# A nanobody against SpoIIID

The starting design is a nanobody set against a mostly helical face of SpoIIID, a bacterial transcriptional regulator of sporulation.

Target: MLTEEYGRERCETIAEYIIRTKDTVRGAAAEFGVSKSTVHKDITERLGKISPSLSAAVKSVLEQNKAERHLRGGEATKQKYRRMKKN

Starting nanobody: QVQLVESGGGLVQAGGSLRLSCAVSGRTDSIFAVGWFRQAPGKEREFVAGIRAISGRAYVADSAKGRFTISRDNAKNSVYLQMDSLKPEDTALYYCAADKEPRFRDGVSESIYDYWGQGTQVTVSS

This is the structural model for those sequences.
Amino acid sequence: MLTEEYGRERCETIAEYIIRTKDTVRGAAAEFGVSKSTVHKDITERLGKISPSLSAAVKSVLEQNKAERHLRGGEATKQKYRRMKKN
Amino acid sequence: QVQLVESGGGLVQAGGSLRLSCAVSGRTDSIFAVGWFRQAPGKEREFVAGIRAISGRAYVADSAKGRFTISRDNAKNSVYLQMDSLKPEDTALYYCAADKEPRFRDGVSESIYDYWGQGTQVTVSS
């Protein structure tokens, strides 16, 4: 049985992109030329119905990005500083 | 750079089965899809089946539906084409190919695939 699944392909593609690149919702929206709200709805509402495992993986990436955004700003600077001092 | 090496081709009688393998090496984390194409003598290369690298969703050409199954083994960085109920019309040089771009549509055009293997010959006798 084949059904029209164009929305499925969009959800999958955005999810795969985020998982592979660790990009944000905003970054994915820019990459694919869709609104941030479309990406968000695809990821939070549509994807879970299509693939619970992809939905979980994407959610994990986005939560990690959110946490690392605060940490990355401070920690990335600290890591770079520490490496420079060691050398 | 990504390298693809096909194997598993050979001679088989009509109605038989054959499993092709595509070993993917190099920057495998840059690949979003792997596809199988085939080219019979005097014909243009045509899409057979593909698989999305992360989701694992397969997509197959109408001519292969019900007979061919594409799968992957991420631990081995390999993609397989299981070919059942083979017909003489399936005789061709089979290529695997890799697409490095994320796409909203399943890729069935050879022009979207960036990396290609050398091909493995499948010959189906009547």

Numbering is sequential along each chain, not by an antibody scheme. The binder's CDR1 lies against target Glu16, Tyr17 and Arg20. CDR2 meets target Glu12 and Glu16, and CDR3 reaches target Glu9, Arg10, Thr13 and Phe32.

Every structure here, and every gain, loss or unchanged result, is a computational estimate rather than a measurement. Each variant is built on and compared with the working design, the best so far, and all changes are in the binder.

## CDR1 and CDR2 around target Glu16

Asp29Tyr with Ile54Val is predicted to be damaging. In the working design, Asp29 makes a backbone hydrogen bond to target Arg20, while Ile54 packs against target Glu16, Ile19 and Arg20. The variant cannot be placed reliably. Losing a negative charge near Arg20 or shortening the packing side chain could each be responsible.

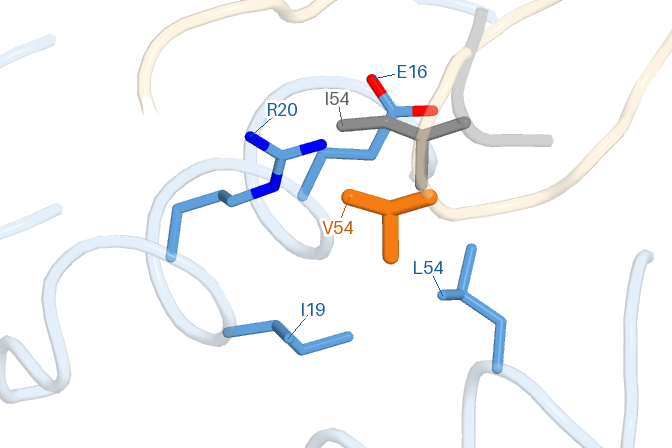
Ile54Val near target Glu16, Ile19, Arg20 and Leu54, with the old side chain gray, the new one orange and target residues blue. Dashes in these pictures mark polar contacts in a single prediction; the text follows the consensus of the predictions, so the two can differ.

For Arg52Val, the prediction is severe damage. Arg52 forms salt bridges with target Glu12 and Glu16, packs against both and hydrogen-bonds to target Thr13. Valine has neither the charge nor the reach for this, which probably explains why no dependable pose emerges.

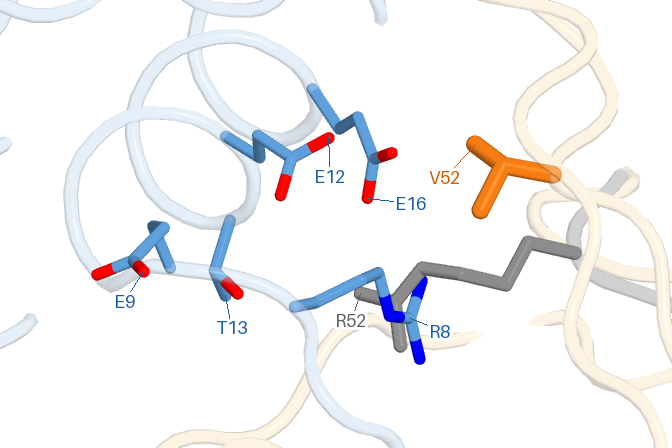
Arg52Val beside target Glu9, Glu12, Thr13 and Glu16.

Phe32Trp and Ser55His together are predicted to be damaging. Binder Phe32 rests on target Glu16, Tyr17 and Arg20. Ser55 hydrogen-bonds to target Glu16 through both backbone and side chain, and touches target Leu54. Either larger replacement might crowd Glu16, but the variant's position is too uncertain to tell.

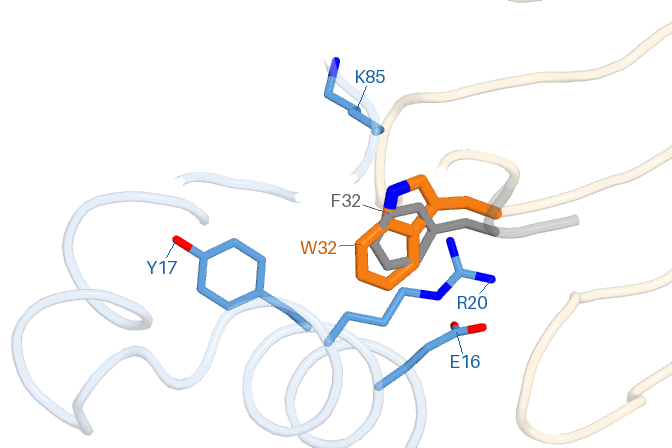
Phe32Trp with target Glu16, Tyr17 and Arg20.

Ser55Ile is predicted to be damaging on its own, and its placement is unresolved. Isoleucine might seem a good partner for target Leu54, but it removes the hydroxyl that bonds to target Glu16 and adds a branched side chain. The site appears to suit a small, polar residue.

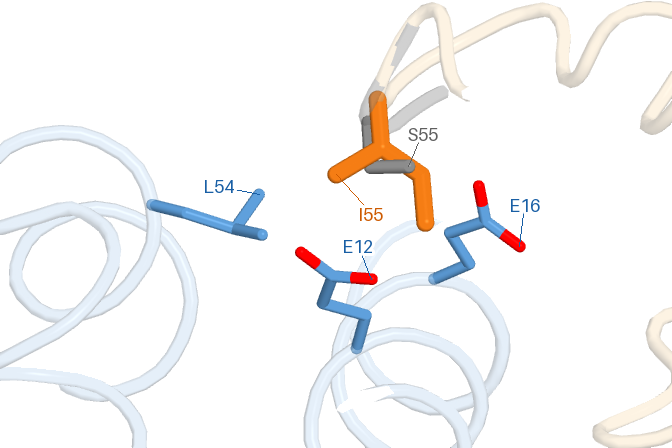
Ser55Ile near target Glu12, Glu16 and Leu54.

## Positions 54 to 57 and the CDR3 ring

The computed effect of Arg57Gly is damaging. Arg57 packs against target Arg8 and Glu12 and forms a salt bridge with Glu12, though it also brings its positive charge close to Arg8. Glycine removes the attraction and repulsion alike, and no clear pose remains. The bridge and packing seem to be worth more than the repulsion costs.

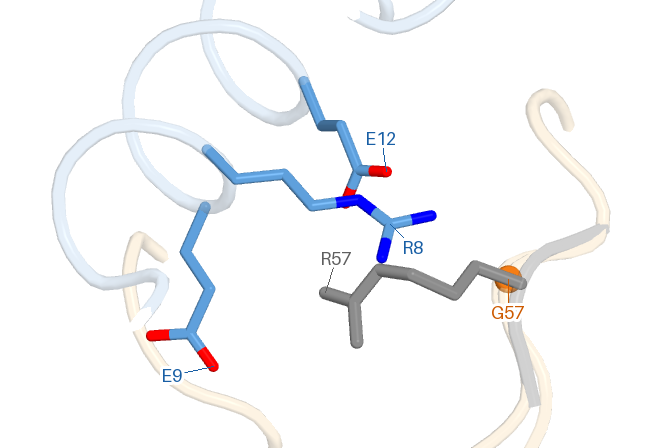
Arg57Gly, laid onto the earlier design's pose, with target Arg8, Glu9 and Glu12.

Combining Ser30Gly with Arg57Asn is predicted to be damaging. Ser30 only grazes target Arg20, and asparagine cannot reproduce the salt bridge from Arg57 to target Glu12. That loss is a plausible cause, but glycine could also loosen CDR1, and the uncertain pose does not separate them.

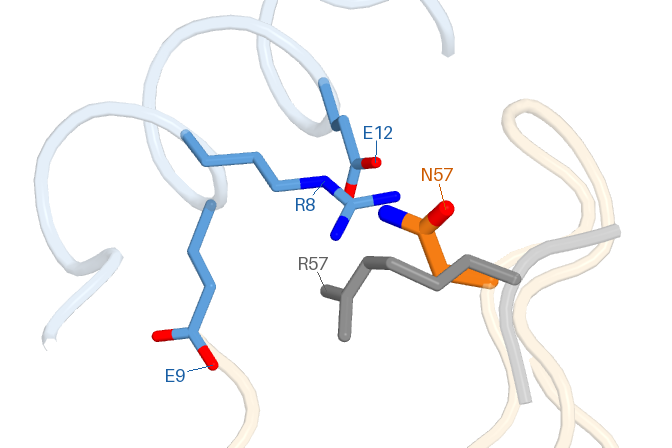
Arg57Asn, laid onto the earlier design's pose, near target Arg8, Glu9 and Glu12.

Ile54Leu with Arg57Lys is predicted to be strongly damaging. Both changes look conservative, yet the binder loses its well-defined placement. Leucine branches differently against target Glu16, Ile19 and Arg20, and lysine offers target Glu12 fewer hydrogen-bond donors than arginine does. Preserving hydrophobicity and charge is apparently not enough here.

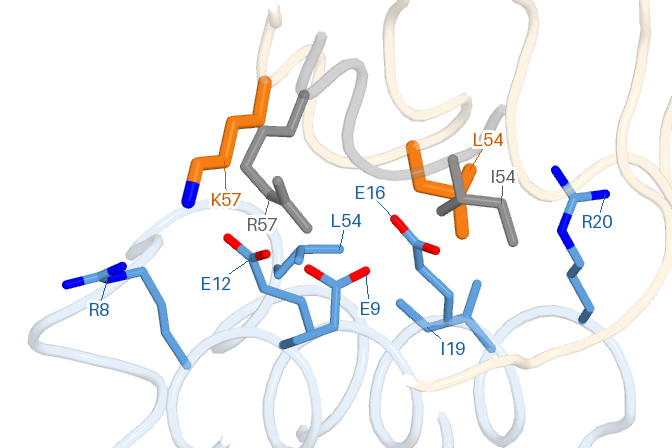
Ile54Leu and Arg57Lys with target Arg8, Glu12, Glu16, Ile19 and Arg20.

Pairing Ile54Leu with Phe104Tyr gives a damaging prediction. Besides altering the packing at position 54, it adds a hydroxyl to the CDR3 ring that lies on target Arg10, Thr13 and Phe32. A polar tip may sit poorly there, although the variant has no trustworthy pose in which to check this.

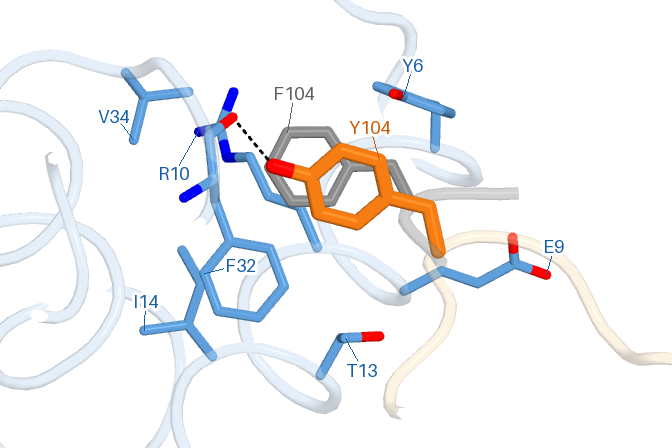
Phe104Tyr among target Tyr6, Arg10, Thr13, Ile14 and Phe32.

Ser55Arg is predicted to be highly damaging, and leaves the binding geometry undetermined. A positive charge near target glutamates sounds attractive, but arginine is far longer than the serine that bonds to target Glu16. It may not fit, and it adds a third positive charge alongside binder Arg52 and Arg57.

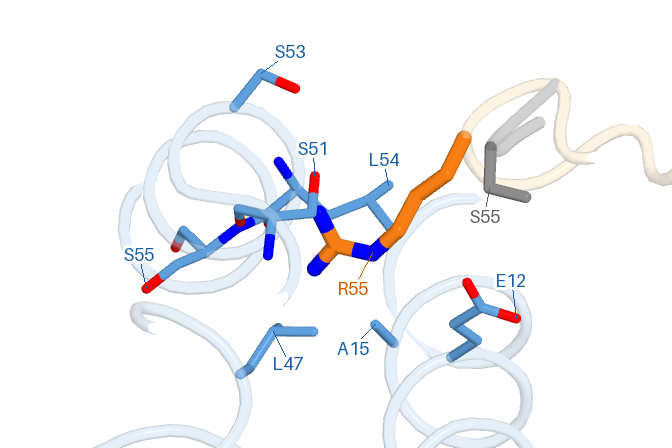
Ser55Arg, laid onto the earlier design's pose, near target Glu12, Ala15 and Leu54.

Together, Ser55Met and Phe104Asn are predicted to be damaging. Methionine lacks serine's hydroxyl for target Glu16, and asparagine lacks the broad ring that covers target Arg10, Thr13 and Phe32. Either loss could account for the result, and no reliable complex is obtained.

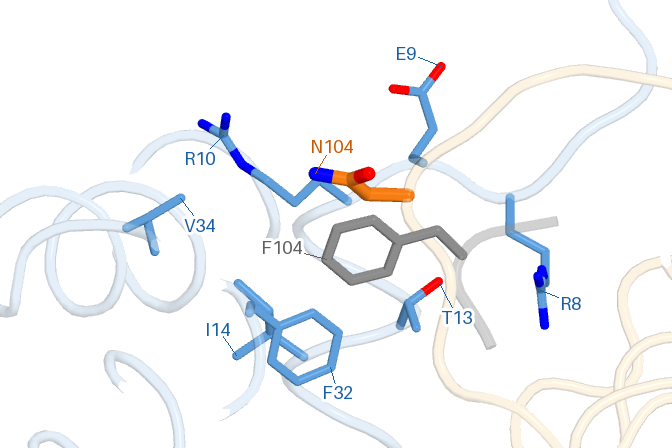
Phe104Asn near target Arg10, Thr13, Ile14 and Phe32.

## The loops beside target Arg20

Phe32Tyr with Arg57Thr is predicted to be advantageous. Binder Tyr32 keeps the ring's packing on target Glu16, Tyr17 and Arg20. Thr57 replaces the salt bridge to target Glu12 with a hydrogen bond and is no longer near target Arg8, while binder Ile54 loses touch with target Ile19. The contacts do not show which change helps. Both enter the working design.

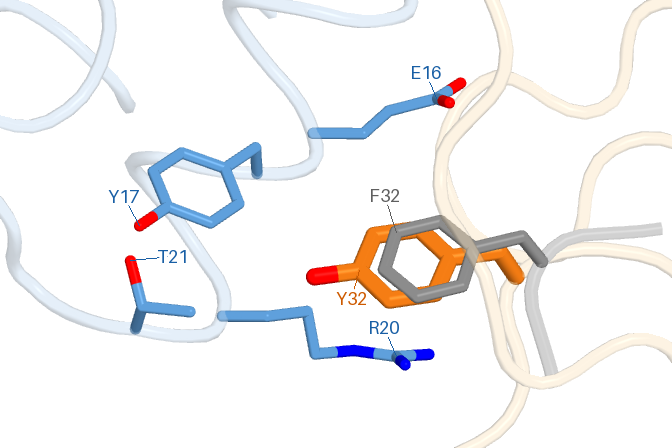
Phe32Tyr with target Glu16, Tyr17, Arg20 and Thr21.

The prediction for Ile31Glu is severely damaging. Ile31 bonds to target Arg20 through its backbone, which glutamate could in principle also do, yet the pose becomes uncertain. Perhaps isoleucine supports the loop's shape, or the new negative charge comes too near target Glu16.

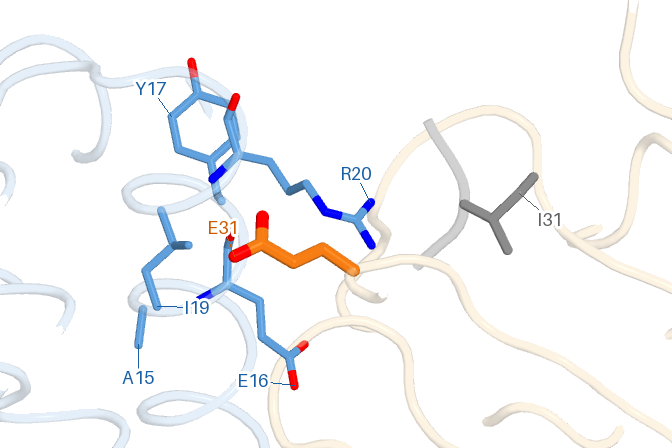
Ile31Glu, laid onto the earlier design's pose, near target Glu16, Tyr17, Ile19 and Arg20.

Ala33Val and Ala53Leu are jointly predicted to be advantageous. Position 33 makes no lasting target contact, and position 53 only brushes target Arg20, before and after. The differences appear elsewhere: binder Ser55 gains a hydrogen bond to target Glu12, and binder Tyr59 now packs on and hydrogen-bonds to target Glu9. Binder Asp106 is no longer close to the like charge of Glu9, and binder Arg105 leaves target Tyr6. The larger side chains may act indirectly by adjusting the loops. Both are carried forward.

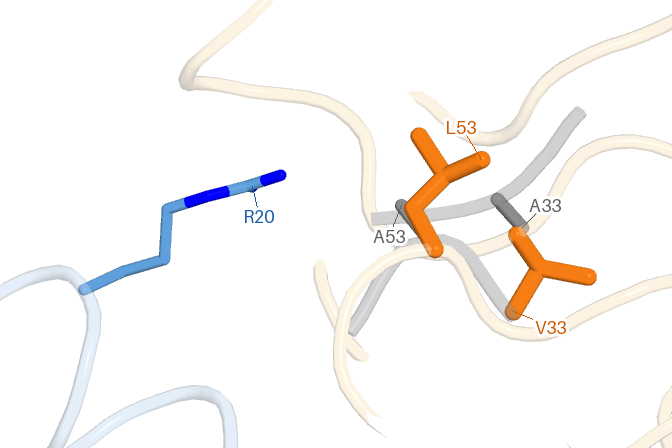
Ala53Leu and Ala33Val, with target Arg20.

## CDR2 and CDR3 toward target Glu9

On this working design, Ile54Leu with Phe104Tyr is predicted to be strongly damaging. Binder Leu54 keeps target Glu16 and Arg20 and regains Ile19, but binder Ser55 loses its hydrogen bond to Glu16. Phe104 here packs on target Tyr6, Arg10, Thr13, Ile14, Phe32 and Val34. Tyr104 gives up Ile14 and Val34 and picks up Glu9. This suggests that the hydroxyl draws the ring away from hydrophobic partners, though neither change is tested alone.

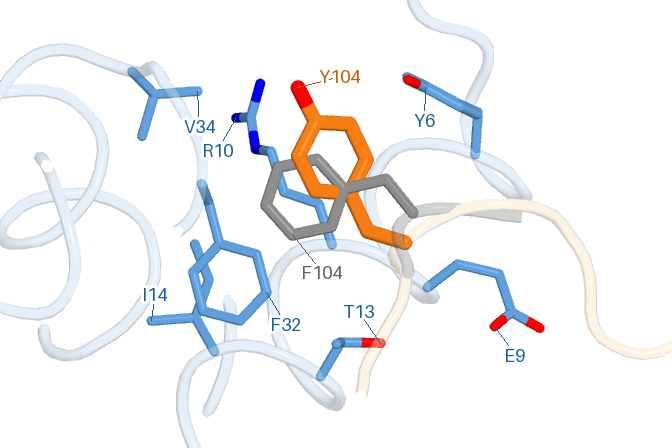
Phe104Tyr with target Tyr6, Glu9, Arg10, Thr13, Ile14, Phe32 and Val34.

Thr57Arg, which restores the starting residue, is predicted to be advantageous. Threonine packs on and hydrogen-bonds to target Glu12, whereas arginine forms salt bridges with both Glu9 and Glu12 and packs on Arg8 and Glu12. Binder Ile54 also touches target Ile19 again. These gains appear to outweigh the loss of the bond from binder Ser55 to Glu12 and the return of like-charge pairs, Arg57 with target Arg8 and binder Asp106 with target Glu9. Arginine joins the working design, a reminder that a change accepted in a pair need not be the best choice at its position.

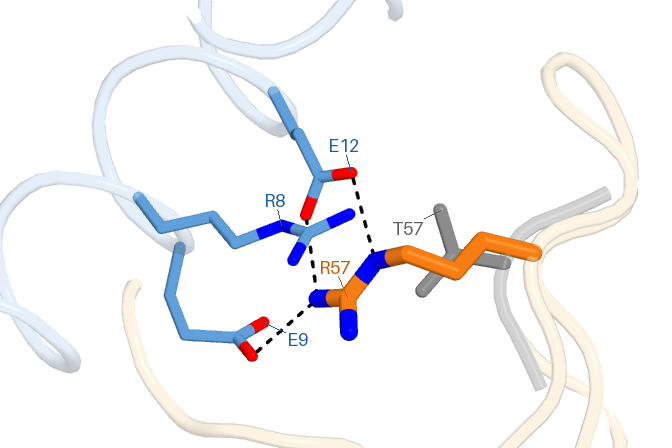
Thr57Arg with target Arg8, Glu9 and Glu12.

Glu101Thr with Arg103Lys is predicted to be tolerated, with essentially no difference. Neither residue at position 101 contacts the target consistently. Lys103 keeps the hydrogen bond to target Thr13, which uses the backbone and so probably depends little on the side chain. Binder Phe104 adds a contact with target Val34, but with no clear benefit the working design stays as it is.

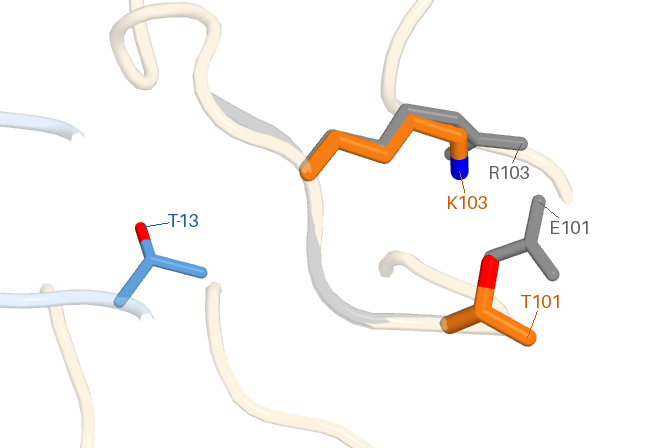
Arg103Lys and Glu101Thr, with target Thr13.

## The whole interface

The best design carries Phe32Tyr, Ala33Val and Ala53Leu. It is predicted to be much better than the start, and its interface is modelled with confidence.

Final nanobody: QVQLVESGGGLVQAGGSLRLSCAVSGRTDSIYVVGWFRQAPGKEREFVAGIRLISGRAYVADSAKGRFTISRDNAKNSVYLQMDSLKPEDTALYYCAADKEPRFRDGVSESIYDYWGQGTQVTVSS

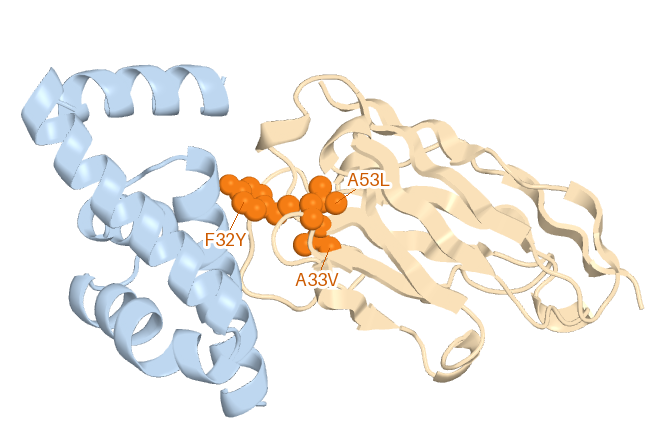
The final complex, with the target pale blue, the binder pale orange and side chains that differ from the start as orange spheres.

The predictions favor arginines at binder positions 52 and 57, facing the acidic stripe of target Glu9, Glu12 and Glu16. Small, polar Ser55 and aromatic Tyr59 add hydrogen bonds to that stripe.

On either side, they favor close packing: Tyr32 on target Glu16, Tyr17 and Arg20, Ile54 on target Glu16, Ile19 and Arg20, and Phe104 on target Tyr6, Arg10, Thr13, Ile14 and Phe32. Binder positions 29, 31 and 103 supply backbone hydrogen bonds, and Val33 and Leu53 are favored as a pair despite little direct contact.

The predictions argue against removing the arginines, enlarging Ser55 or putting glutamate at position 31. Replacing Ile54 or Phe104 also calls for caution, since every variant that does so fares worse, although always with a second change present.